What a nanobody needs to hold an Rrf2 family protein

The target is an Rrf2 family protein from Thermonema, and the binder is a nanobody of 120 residues.

Target sequence: MFSKACEYAMRAIVYVATCTMEKRRVAVKEIVEVTGIPEAFASKVMQRLVRAGMVESLRGKKGGFSMSETQLAQSLYEVVALFEGEHYFNSCLLGLPKCSSYKPCPLHHQVVGLRDALKKRLQETSIRQAAEEVSNAGAHLRLEIPARNDEHH
Starting binder sequence: QVQLQESGGGLVQAGGSLRLSCAASGRTDGILRMAWFRQTPGKEREFVAAINLRLDKPLYADSVKGRLTISRGNAKNTVSLQMNVLKPDDTAVYYCAALARDEGTTKEYWGQGTQVTVSS

In silico complex, binder last:
Amino acid sequence: MFSKACEYAMRAIVYVATCTMEKRRVAVKEIVEVTGIPEAFASKVMQRLVRAGMVESLRGKKGGFSMSETQLAQSLYEVVALFEGEHYFNSCLLGLPKCSSYKPCPLHHQVVGLRDALKKRLQETSIRQAAEEVSNAGAHLRLEIPARNDEHH
Amino acid sequence: QVQLQESGGGLVQAGGSLRLSCAASGRTDGILRMAWFRQTPGKEREFVAAINLRLDKPLYADSVKGRLTISRGNAKNTVSLQMNVLKPDDTAVYYCAALARDEGTTKEYWGQGTQVTVSS
């Protein structure tokens, strides 16, 4: 449905948001390890997010990626718009050839409702909300990760 | 630089309504989104609503859906927050915020805040 770059960006930005809510910055290496984004693409995805103003970057020893309050209040739709374009939801999401708003295929009327519902859901979901939901659901996916790299505090 | 000025705060009875406004001035061409946050004494600042100015699409905190509405104002670079069916829990300082692009980076700007007090 979405390009690989967009999928990676959504994983990355949601993970950065979880780290920000834990009051810490996160380096690209940790993002790769946790999200499974291919290392070859991780830096490019993060640079694009920073350039678009969706994520902040700080260089140096205590650096990494984080998000401000207004960045956490961005929607998932804004990530899709950045990577897929603002017109992404004007085309057939099922990839049917020659299907568009100008020349609808026989399934267009049935698919329009699904496309519009997905667009609306992404527009209504903040990155903060997505991070909160992943943290709660991620208890099943990520809680088995040992206390990061430090078994003592 | 972007400057933000809130207005429209005040005292209102529970169940009443207020309309807050935020006007942006200065280098406003790069504003990407505007938002409302609120803060009660002793608590962290809370997200209320935001609007992406290019996509013209609002986003709300769950706690305010259906009662508060963010929209573009009639004046350029103005947003408003229509607040209906107000409760004492809505008492807070309401801050306008803007995220703006500036020379290849982005910066976050904040207004001084406007007090909203909801009496029982």
């Amino acid at each position: 449905m979405f390009s690989k770059a967009c999928e990676y960006a959504m994983r990355a930005i949601v993970y950065v948001a979880t780290c920000t809510m834990e009051k810490r910055r996160v380096a690209v290496k940790e993002i790769v390890e946790v999200t499974g984004i291919p290392e070859a693409f991780a830096s490019k995805v993060m640079q694009r997010l920073v350039r678009a103003g969706m994520v902040e970057s700080l260089r140096g020893k205590k650096g990494g990626f984080s998000m401000s309050e207004t960045q956490l209040a961005q929607s998932l739709y804004e990530v899709v718009a950045l990577f897929e374009g603002e017109h992404y939801f004007n085309s057939c999401l099922l990839g049917l050839p020659k299907c568009s708003s100008y020349k609808p295929c026989p399934l267009h009327h049935q698919v329009v409702g699904l496309r519009d519902a997905l667009k609306k859901r992404l527009q209504e979901t903040s990155i903060r909300q997505a991070a909160e939901e992943v943290s709660n659901a991620g208890a099943h996916l990520r809680l088995e990760i040992p206390a990061r790299n430090d078994e003592h505090h | 630089q972007v400057q933000l000025q809130e207005s429209g705060g005040g005292l209102v009875q529970a169940g009443g309504s207020l309309r807050l406004s935020c006007a942006a001035s200065g280098r406003t061409d790069g504003i990407l989104r505007m938002a409302w946050f609120r803060q009660t004494p002793g608590k962290e600042r809370e997200f209320v609503a935001a609007i992406n100015l290019r996509l013209d699409k609002p986003l709300y905190a769950d706690s305010v859906k259906g009662r508060l509405t963010i929209s573009r104002g009639n004046a350029k670079n103005t947003v408003s927050l229509q607040m209906n069916v107000l409760k004492p829990d809505d008492t807070a300082v309401y801050y306008c915020a803007a995220l703006a692009r500036d020379e290849g980076t982005t910066k976050e700007y904040w207004g001084q805040g406007t007090q909203v007090t909801v009496s029982s």

Residues are numbered sequentially along each chain as shown, not by an antibody scheme. All structures and effects described here come from computer modelling of the interface; nothing was measured at the bench.

The site on the target combines helices, loops and a little strand. It is rich in polar groups, such as Ser68, Thr70, Gln71, Gln74, Ser75 and Gln123, and in acidic ones: Glu56, Glu69, Glu78, Glu86 and Glu124. Small nonpolar patches, such as Ala73, lie between them. In the starting model, the binder's Arg33 (CDR1) forms a salt bridge with target Glu78, and its Arg54 (CDR2) forms one with Glu86. Binder Glu108 (CDR3) hydrogen-bonds to Ser68 and Thr70, while binder Leu55 and Leu59 (CDR2) supply greasy contact.

Each variant below is compared with the reference, meaning the best design so far. A variant that ranks higher becomes the new reference; otherwise the reference stays as it is.

Variant 1. What happens when CDR2 and CDR3 change together, with R54I + L99N?
Result: a predicted gain, so this pair becomes the reference. Arg54 loses its salt bridge with target Glu86, and Ile54 only grazes that residue. Leu99 rested on Gln71; Asn99 lightly meets Gly53, Ser68, Thr70 and Gln71. Binder Glu108 also gains contact with Glu69. A polar Asn may suit this polar patch better than Leu, but the two mutations are not separated, so neither can claim the gain.

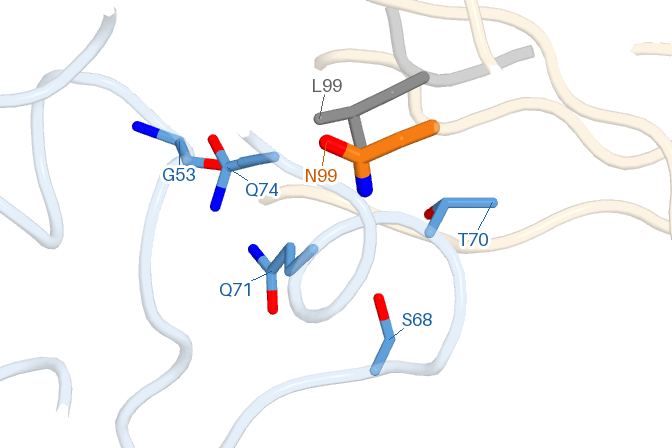
Close-up of L99N, old side chain gray and new one orange, with target residues Gly53, Ser68, Thr70, Gln71 and Gln74 in blue. Dashes in these pictures mark polar contacts in a single prediction; some don't hold up in repeat predictions, and the text doesn't count them.

Variant 2. Can Pro58 in CDR2 become a serine, P58S?
Result: a large predicted loss; the reference stands. Pro58 has only slight contact with target Gln123, and the model does not place the variant reliably enough to read new contacts. So little contact cannot explain so large an effect. Proline is unusually rigid, so the mutation may loosen the loop instead.

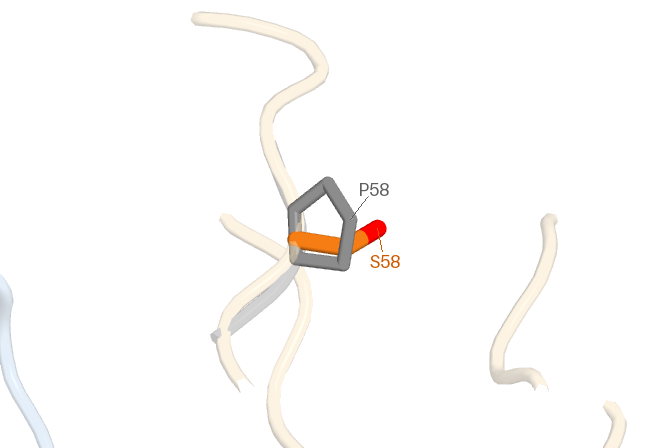
Close-up of P58S, with no target residue close enough to be drawn.

Variant 3. What if CDR1 and CDR3 both change, with R33L + E108Y?
Result: a large predicted loss, and the reference is kept. Arg33 has a salt bridge with target Glu78 and lies against Thr70 and Gln74. Glu108 hydrogen-bonds to Ser68, Thr70 and the backbone of Glu69 and Thr70. The variant's own contacts cannot be read with confidence. Both mutations remove a charge, which probably hurts, but the pair does not show which one matters more.

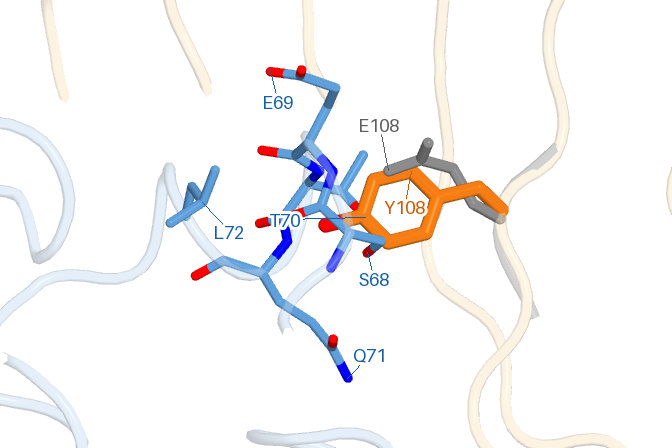
Close-up of E108Y, laid onto the earlier design's pose, with target residues Ser68, Glu69, Thr70, Gln71 and Leu72.

Variant 4. Does an aromatic side chain work at CDR3 position 101, R101F?
Result: the prediction is a large loss, so the mutation is not carried forward. In the reference, the Arg101 side chain hydrogen-bonds to the backbone of target Arg51. The model gives no dependable placement for Phe101. Phe has no polar group with which to replace that bond, a likely part of the problem.

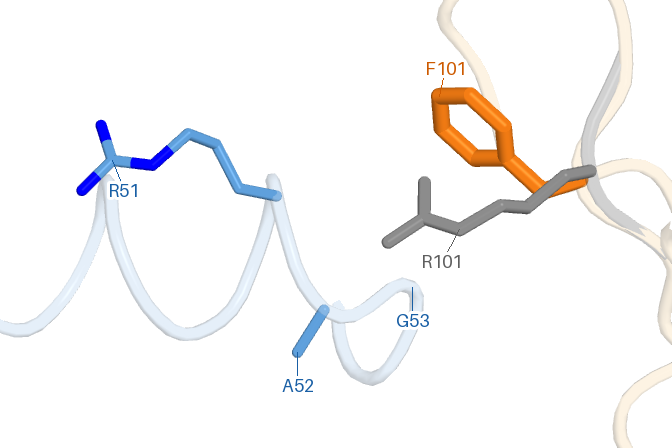
Close-up of R101F, laid onto the earlier design's pose, with target residues Arg51, Ala52 and Gly53.

Variant 5. Can a neutral polar residue stand in for Arg33 in CDR1, R33Q?
Result: a large loss is predicted, and the reference does not change. Arg33 pairs with target Glu78 and touches Thr70 and Gln74; what Gln33 does instead is too uncertain to describe. Gln is shorter and carries no charge, so it presumably cannot restore the salt bridge.

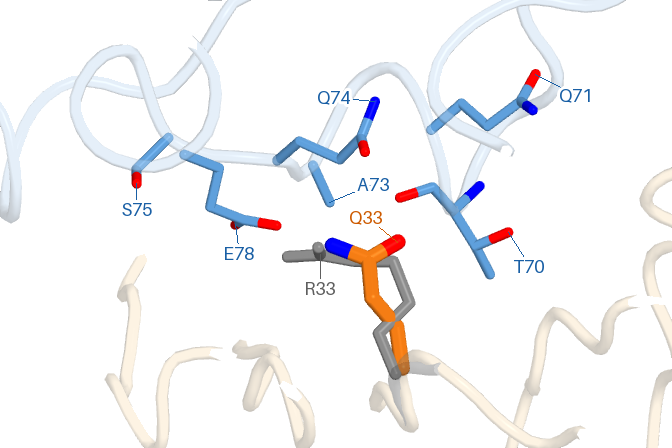
Close-up of R33Q, laid onto the earlier design's pose, with target residues Thr70, Gln71, Ala73, Gln74, Ser75 and Glu78.

Variant 6. How does CDR2 fare with two larger rings, L55H + P58Y?
Result: another large predicted loss; the reference remains. Leu55 rests against target Tyr77, Glu78 and Glu86, while Pro58 makes slight contact with Gln123. Neither new side chain has a trustworthy position. Giving up a greasy Leu and a rigid Pro at once may both cost something, but the variant cannot divide the blame.

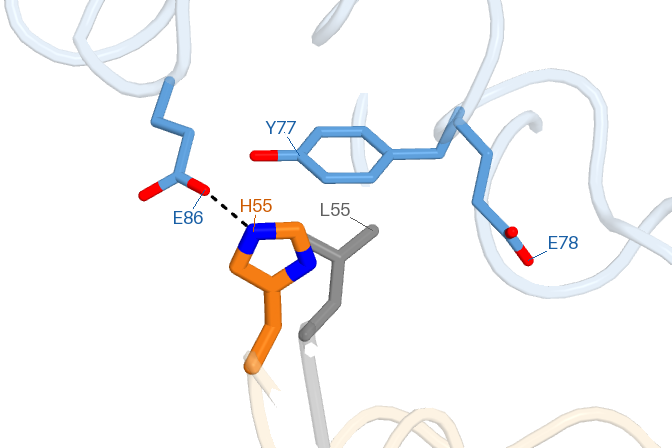
Close-up of L55H, with target residues Tyr77, Glu78 and Glu86.

Variant 7. What does an acidic residue do at position 101 in CDR3, R101D?
Result: the model expects a large loss, so Arg101 stays in the reference. As before, what is at stake is the side chain's hydrogen bond to the backbone of target Arg51, and the new contacts are unclear. Asp is polar but much shorter than Arg, so it may not reach the same partner. Phe101 had length without polarity; neither substitute offers both.

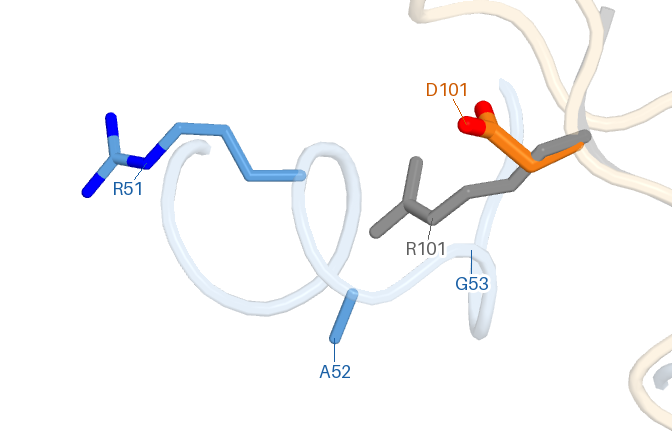
Close-up of R101D, laid onto the earlier design's pose, with target residues Arg51, Ala52 and Gly53.

Variant 8. Is a positive charge enough at position 33 in CDR1, R33K?
Result: a large predicted loss, with the reference unchanged. Lys keeps the charge that could face target Glu78, yet the modelled pose is not dependable. Charge alone therefore does not seem to be sufficient. Arg has a broader, flatter head group than Lys, which may matter beside Thr70 and Gln74 as well.

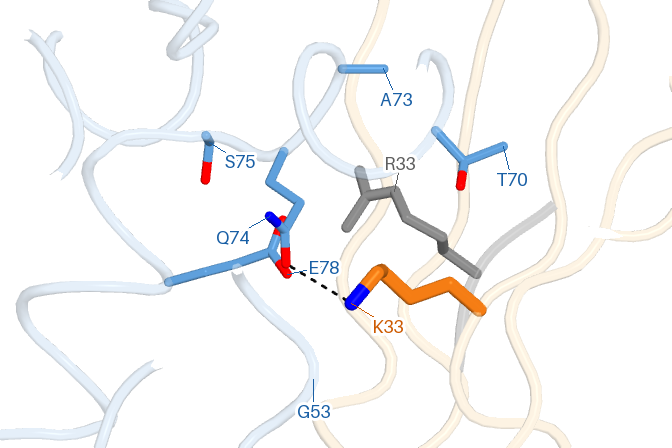
Close-up of R33K, with target residues Gly53, Thr70, Ala73, Gln74, Ser75 and Glu78.

Variant 9. Can Asn99 in CDR3 give way to a nonpolar residue, N99V?
Result: a large loss, according to the prediction, and Asn99 is retained. Asn99 has only light contact with target Gly53, Ser68, Thr70 and Gln71, and Val99 cannot be placed with confidence. Val is close to Asn in size but lacks its polarity, so a polar group may be useful here. The faint contacts alone do not account for the size of the effect.

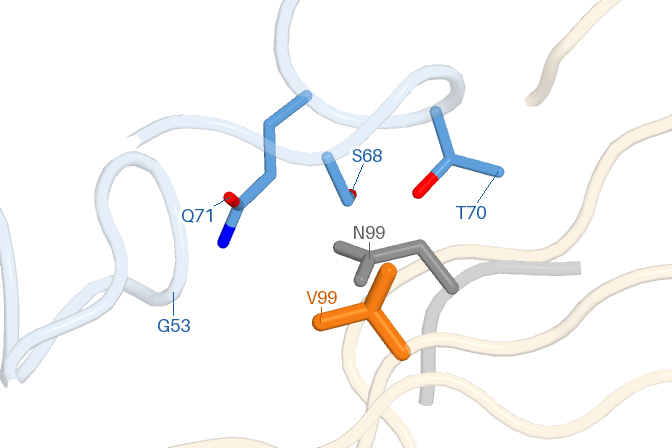
Close-up of N99V, with target residues Gly53, Ser68, Thr70 and Gln71.

Variant 10. What if Lys57 in CDR2 becomes a histidine, K57H?
Result: a large predicted gain, making this the new reference. Lys57 simply lies against target Gln123. His57 keeps that contact and adds hydrogen bonds to Ser75 and to the backbone of Gln123. A ring that can both pack and hydrogen-bond plausibly suits this polar spot better than a long, flexible charged chain.

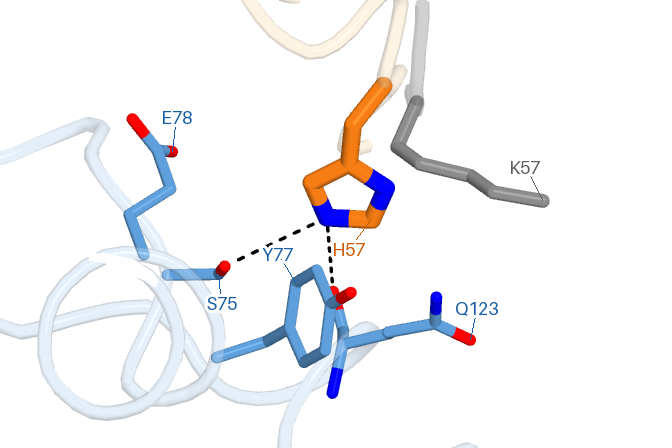
Close-up of K57H, with target residues Ser75, Tyr77, Glu78 and Gln123.

Variant 11. How does CDR3 respond to two neighboring changes, A98G + N99K?
Result: a large predicted loss; the reference is untouched. Ala98 brushes target Thr70, and Asn99 lightly meets Gly53, Ser68, Thr70 and Gln71. No reliable contacts can be read for the replacements. Gly may make the loop more flexible and Lys is much longer than Asn, but the two effects cannot be separated.

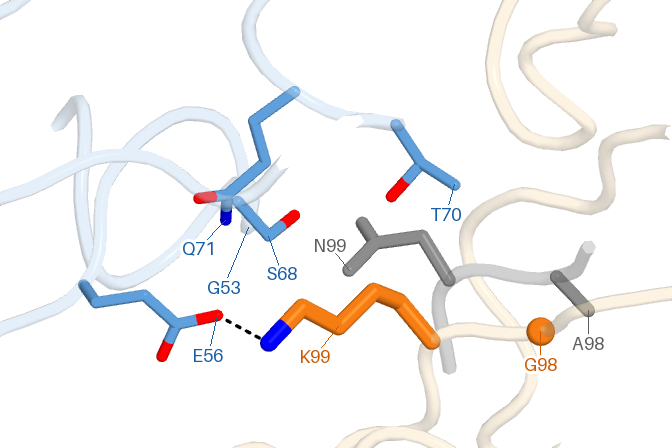
Close-up of A98G and N99K, with target residues Gly53, Glu56, Ser68, Thr70 and Gln71.

Variant 12. Can a small polar residue do the work of Glu108 in CDR3, E108T?
Result: a large loss is predicted, so Glu108 remains. Thr108 keeps the hydrogen bonds to target Ser68 and Thr70 but loses those to the backbone of Glu69 and Thr70, along with the packing around them. Binder Arg45 gains a salt bridge with Glu69, which evidently does not compensate. The shorter, uncharged side chain probably cannot sustain the full network.

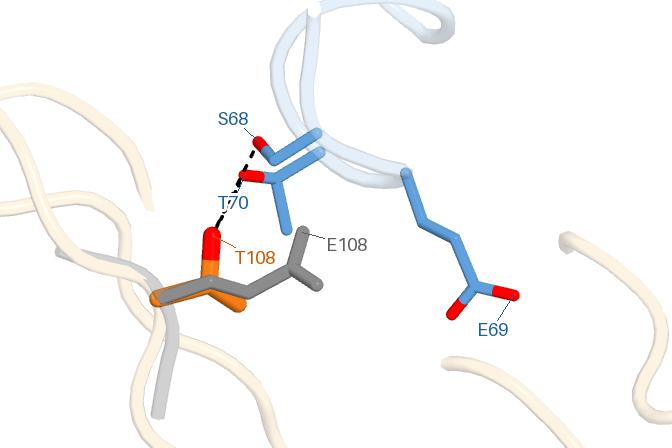
Close-up of E108T, with target residues Ser68, Glu69 and Thr70.

Variant 13. Is there room for a larger greasy residue at position 59 in CDR2, L59F?
Result: the prediction is a large loss, and Leu59 stays. Phe59 still meets target Ala73, Ser75, Glu124 and Ser126; it adds Thr125 but gives up Gln74. Elsewhere, binder Leu55 leaves Tyr77 and His57 drops its bond to the backbone of Gln123. Phe's extra bulk may disturb the fit, though these contacts do not fully explain the drop.

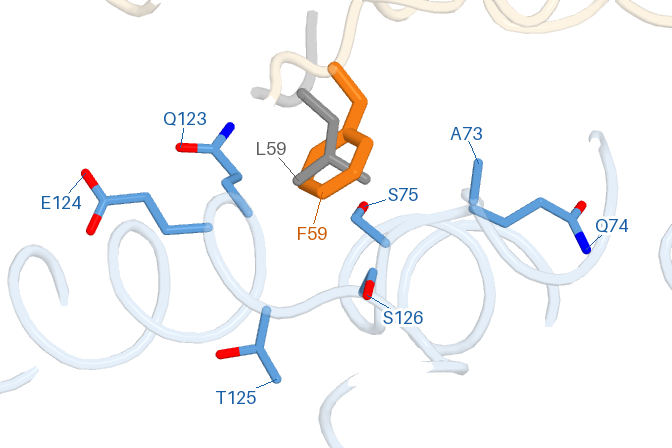
Close-up of L59F, with target residues Ala73, Gln74, Ser75, Gln123, Glu124, Thr125 and Ser126.

Variant 14. What does tyrosine do at position 108 in CDR3 when it is the only change, E108Y?
Result: a large predicted loss, leaving the reference in place. Here the mutation stands apart from any change at Arg33, and it is still costly. Glu108 bonds to target Ser68, Thr70 and the nearby backbone, whereas Tyr108 has no dependable pose. Tyr is bulkier and uncharged, so it is unlikely to reproduce that network.

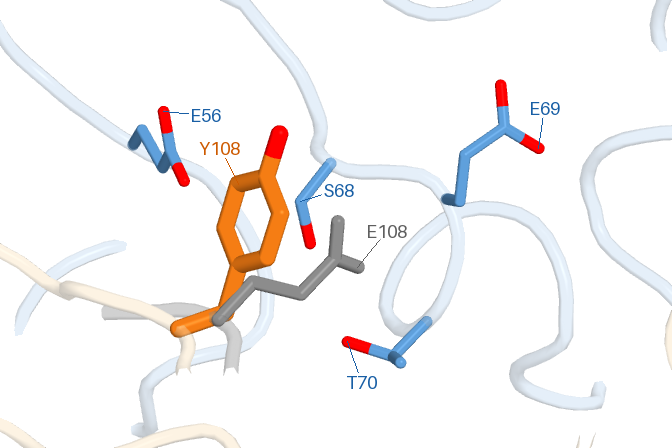
Close-up of E108Y, with target residues Glu56, Ser68, Glu69 and Thr70.

Variant 15. What if Thr105 in CDR3 becomes a glycine, T105G?
Result: a predicted gain, and the variant becomes the reference. Thr105 has no lasting contact with the target, and Gly105 merely grazes Glu56. The larger changes are nearby: binder Thr106 gains hydrogen bonds to Glu56 and Gln71, and Lys65 gains a salt bridge with Glu124. Arg33 loses its salt bridge with Glu78, Leu55 leaves Tyr77, and His57 loses its bond to the Gln123 backbone. Small, flexible Gly may let the loop settle closer. The last two losses also appeared with E108T and L59F, so they cannot be decisive by themselves.

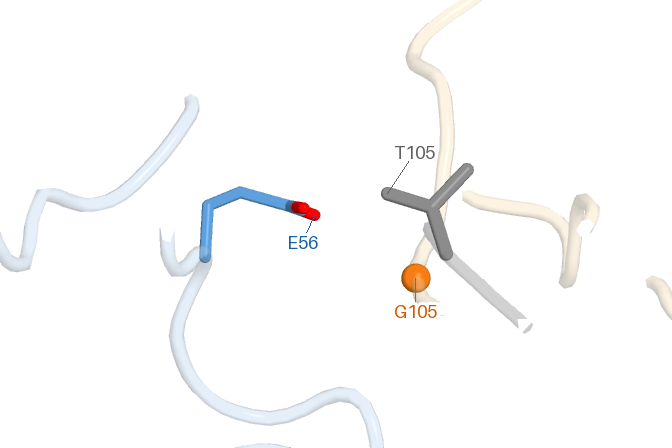
Close-up of T105G, with target residue Glu56.

Variant 16. How do CDR2 and CDR3 fare with H57L + A98H?
Result: a large predicted loss; neither mutation is kept. Leu57 still touches target Tyr77 and Gln123 but loses the hydrogen bond to Ser75 and the contact with Glu78. His98, like Ala98, only skims Thr70. Binder Leu32 also leaves Gly53, and Lys65 loses its salt bridge with Glu124. Leu cannot hydrogen-bond through its side chain, a probable handicap, but the share due to A98H is unknown.

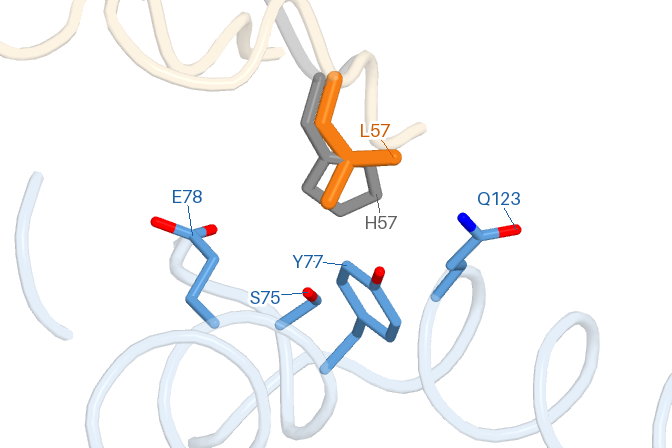
Close-up of H57L, with target residues Ser75, Tyr77, Glu78 and Gln123.

Variant 17. Can a long, charged residue replace Thr106 in CDR3, T106R?
Result: a large loss is predicted, and the reference holds. Arg106 forms a salt bridge with target Glu56, but the hydrogen bonds to Glu56 and Gln71 and the contact with Gly53 disappear. Binder Arg33 regains its salt bridge with Glu78, yet Leu32 leaves Gly53 and Glu108 leaves Ser68. Arg is probably too large to keep the compact fit of Thr, and the new charge pairs do not make up for it.

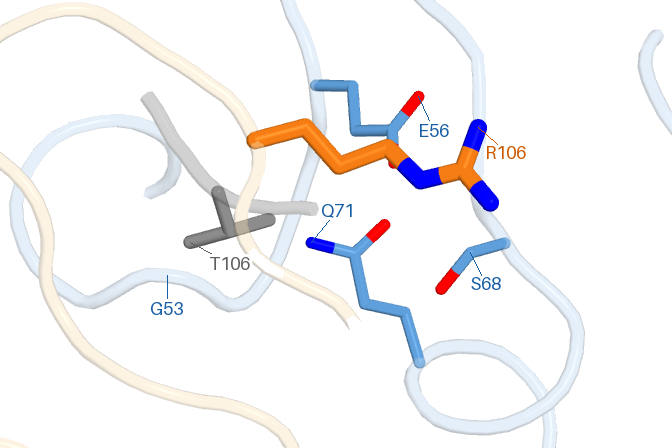
Close-up of T106R, with target residues Gly53, Glu56, Ser68 and Gln71.

The overall best is therefore the design carrying R54I + L99N + K57H + T105G, a large predicted gain over the start.

Final binder sequence: QVQLQESGGGLVQAGGSLRLSCAASGRTDGILRMAWFRQTPGKEREFVAAINLILDHPLYADSVKGRLTISRGNAKNTVSLQMNVLKPDDTAVYYCAANARDEGGTKEYWGQGTQVTVSS

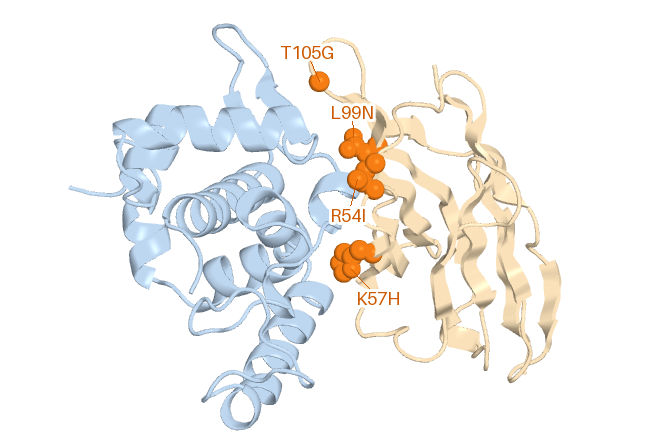
The whole final complex, target pale blue and binder pale orange, with the side chains that differ from the start as orange spheres.

What does this target want from a binder? In CDR3, the predictions favor Glu at 108, where Tyr and Thr both fail, and a long polar Arg at 101, reaching the backbone of target Arg51. They favor a compact Thr at 106, bonded to Glu56 and Gln71, and a small Gly beside it at 105. At 99, Asn does better than Val; Lys failed there too, but only alongside A98G.

In CDR1, Arg33 looks hard to replace, since neither Gln nor Lys will do. Its value is not just the salt bridge with Glu78, because the final model lacks that bond and keeps contacts with Gly53, Thr70 and Gln74. In CDR2, His57 suits the polar ground around Ser75 and Gln123, Leu59 is preferred to the bulkier Phe, and Pro58 is best left alone, perhaps for its rigidity. Leu55 also appears useful, though it was changed only together with Pro58. The worth of Ile54 is unsettled, as it arrived with Asn99.

The predictions advise against trading a well-placed polar side chain for a greasy one, against adding bulk where the fit is close, and against assuming that a new salt bridge will repay lost hydrogen bonds.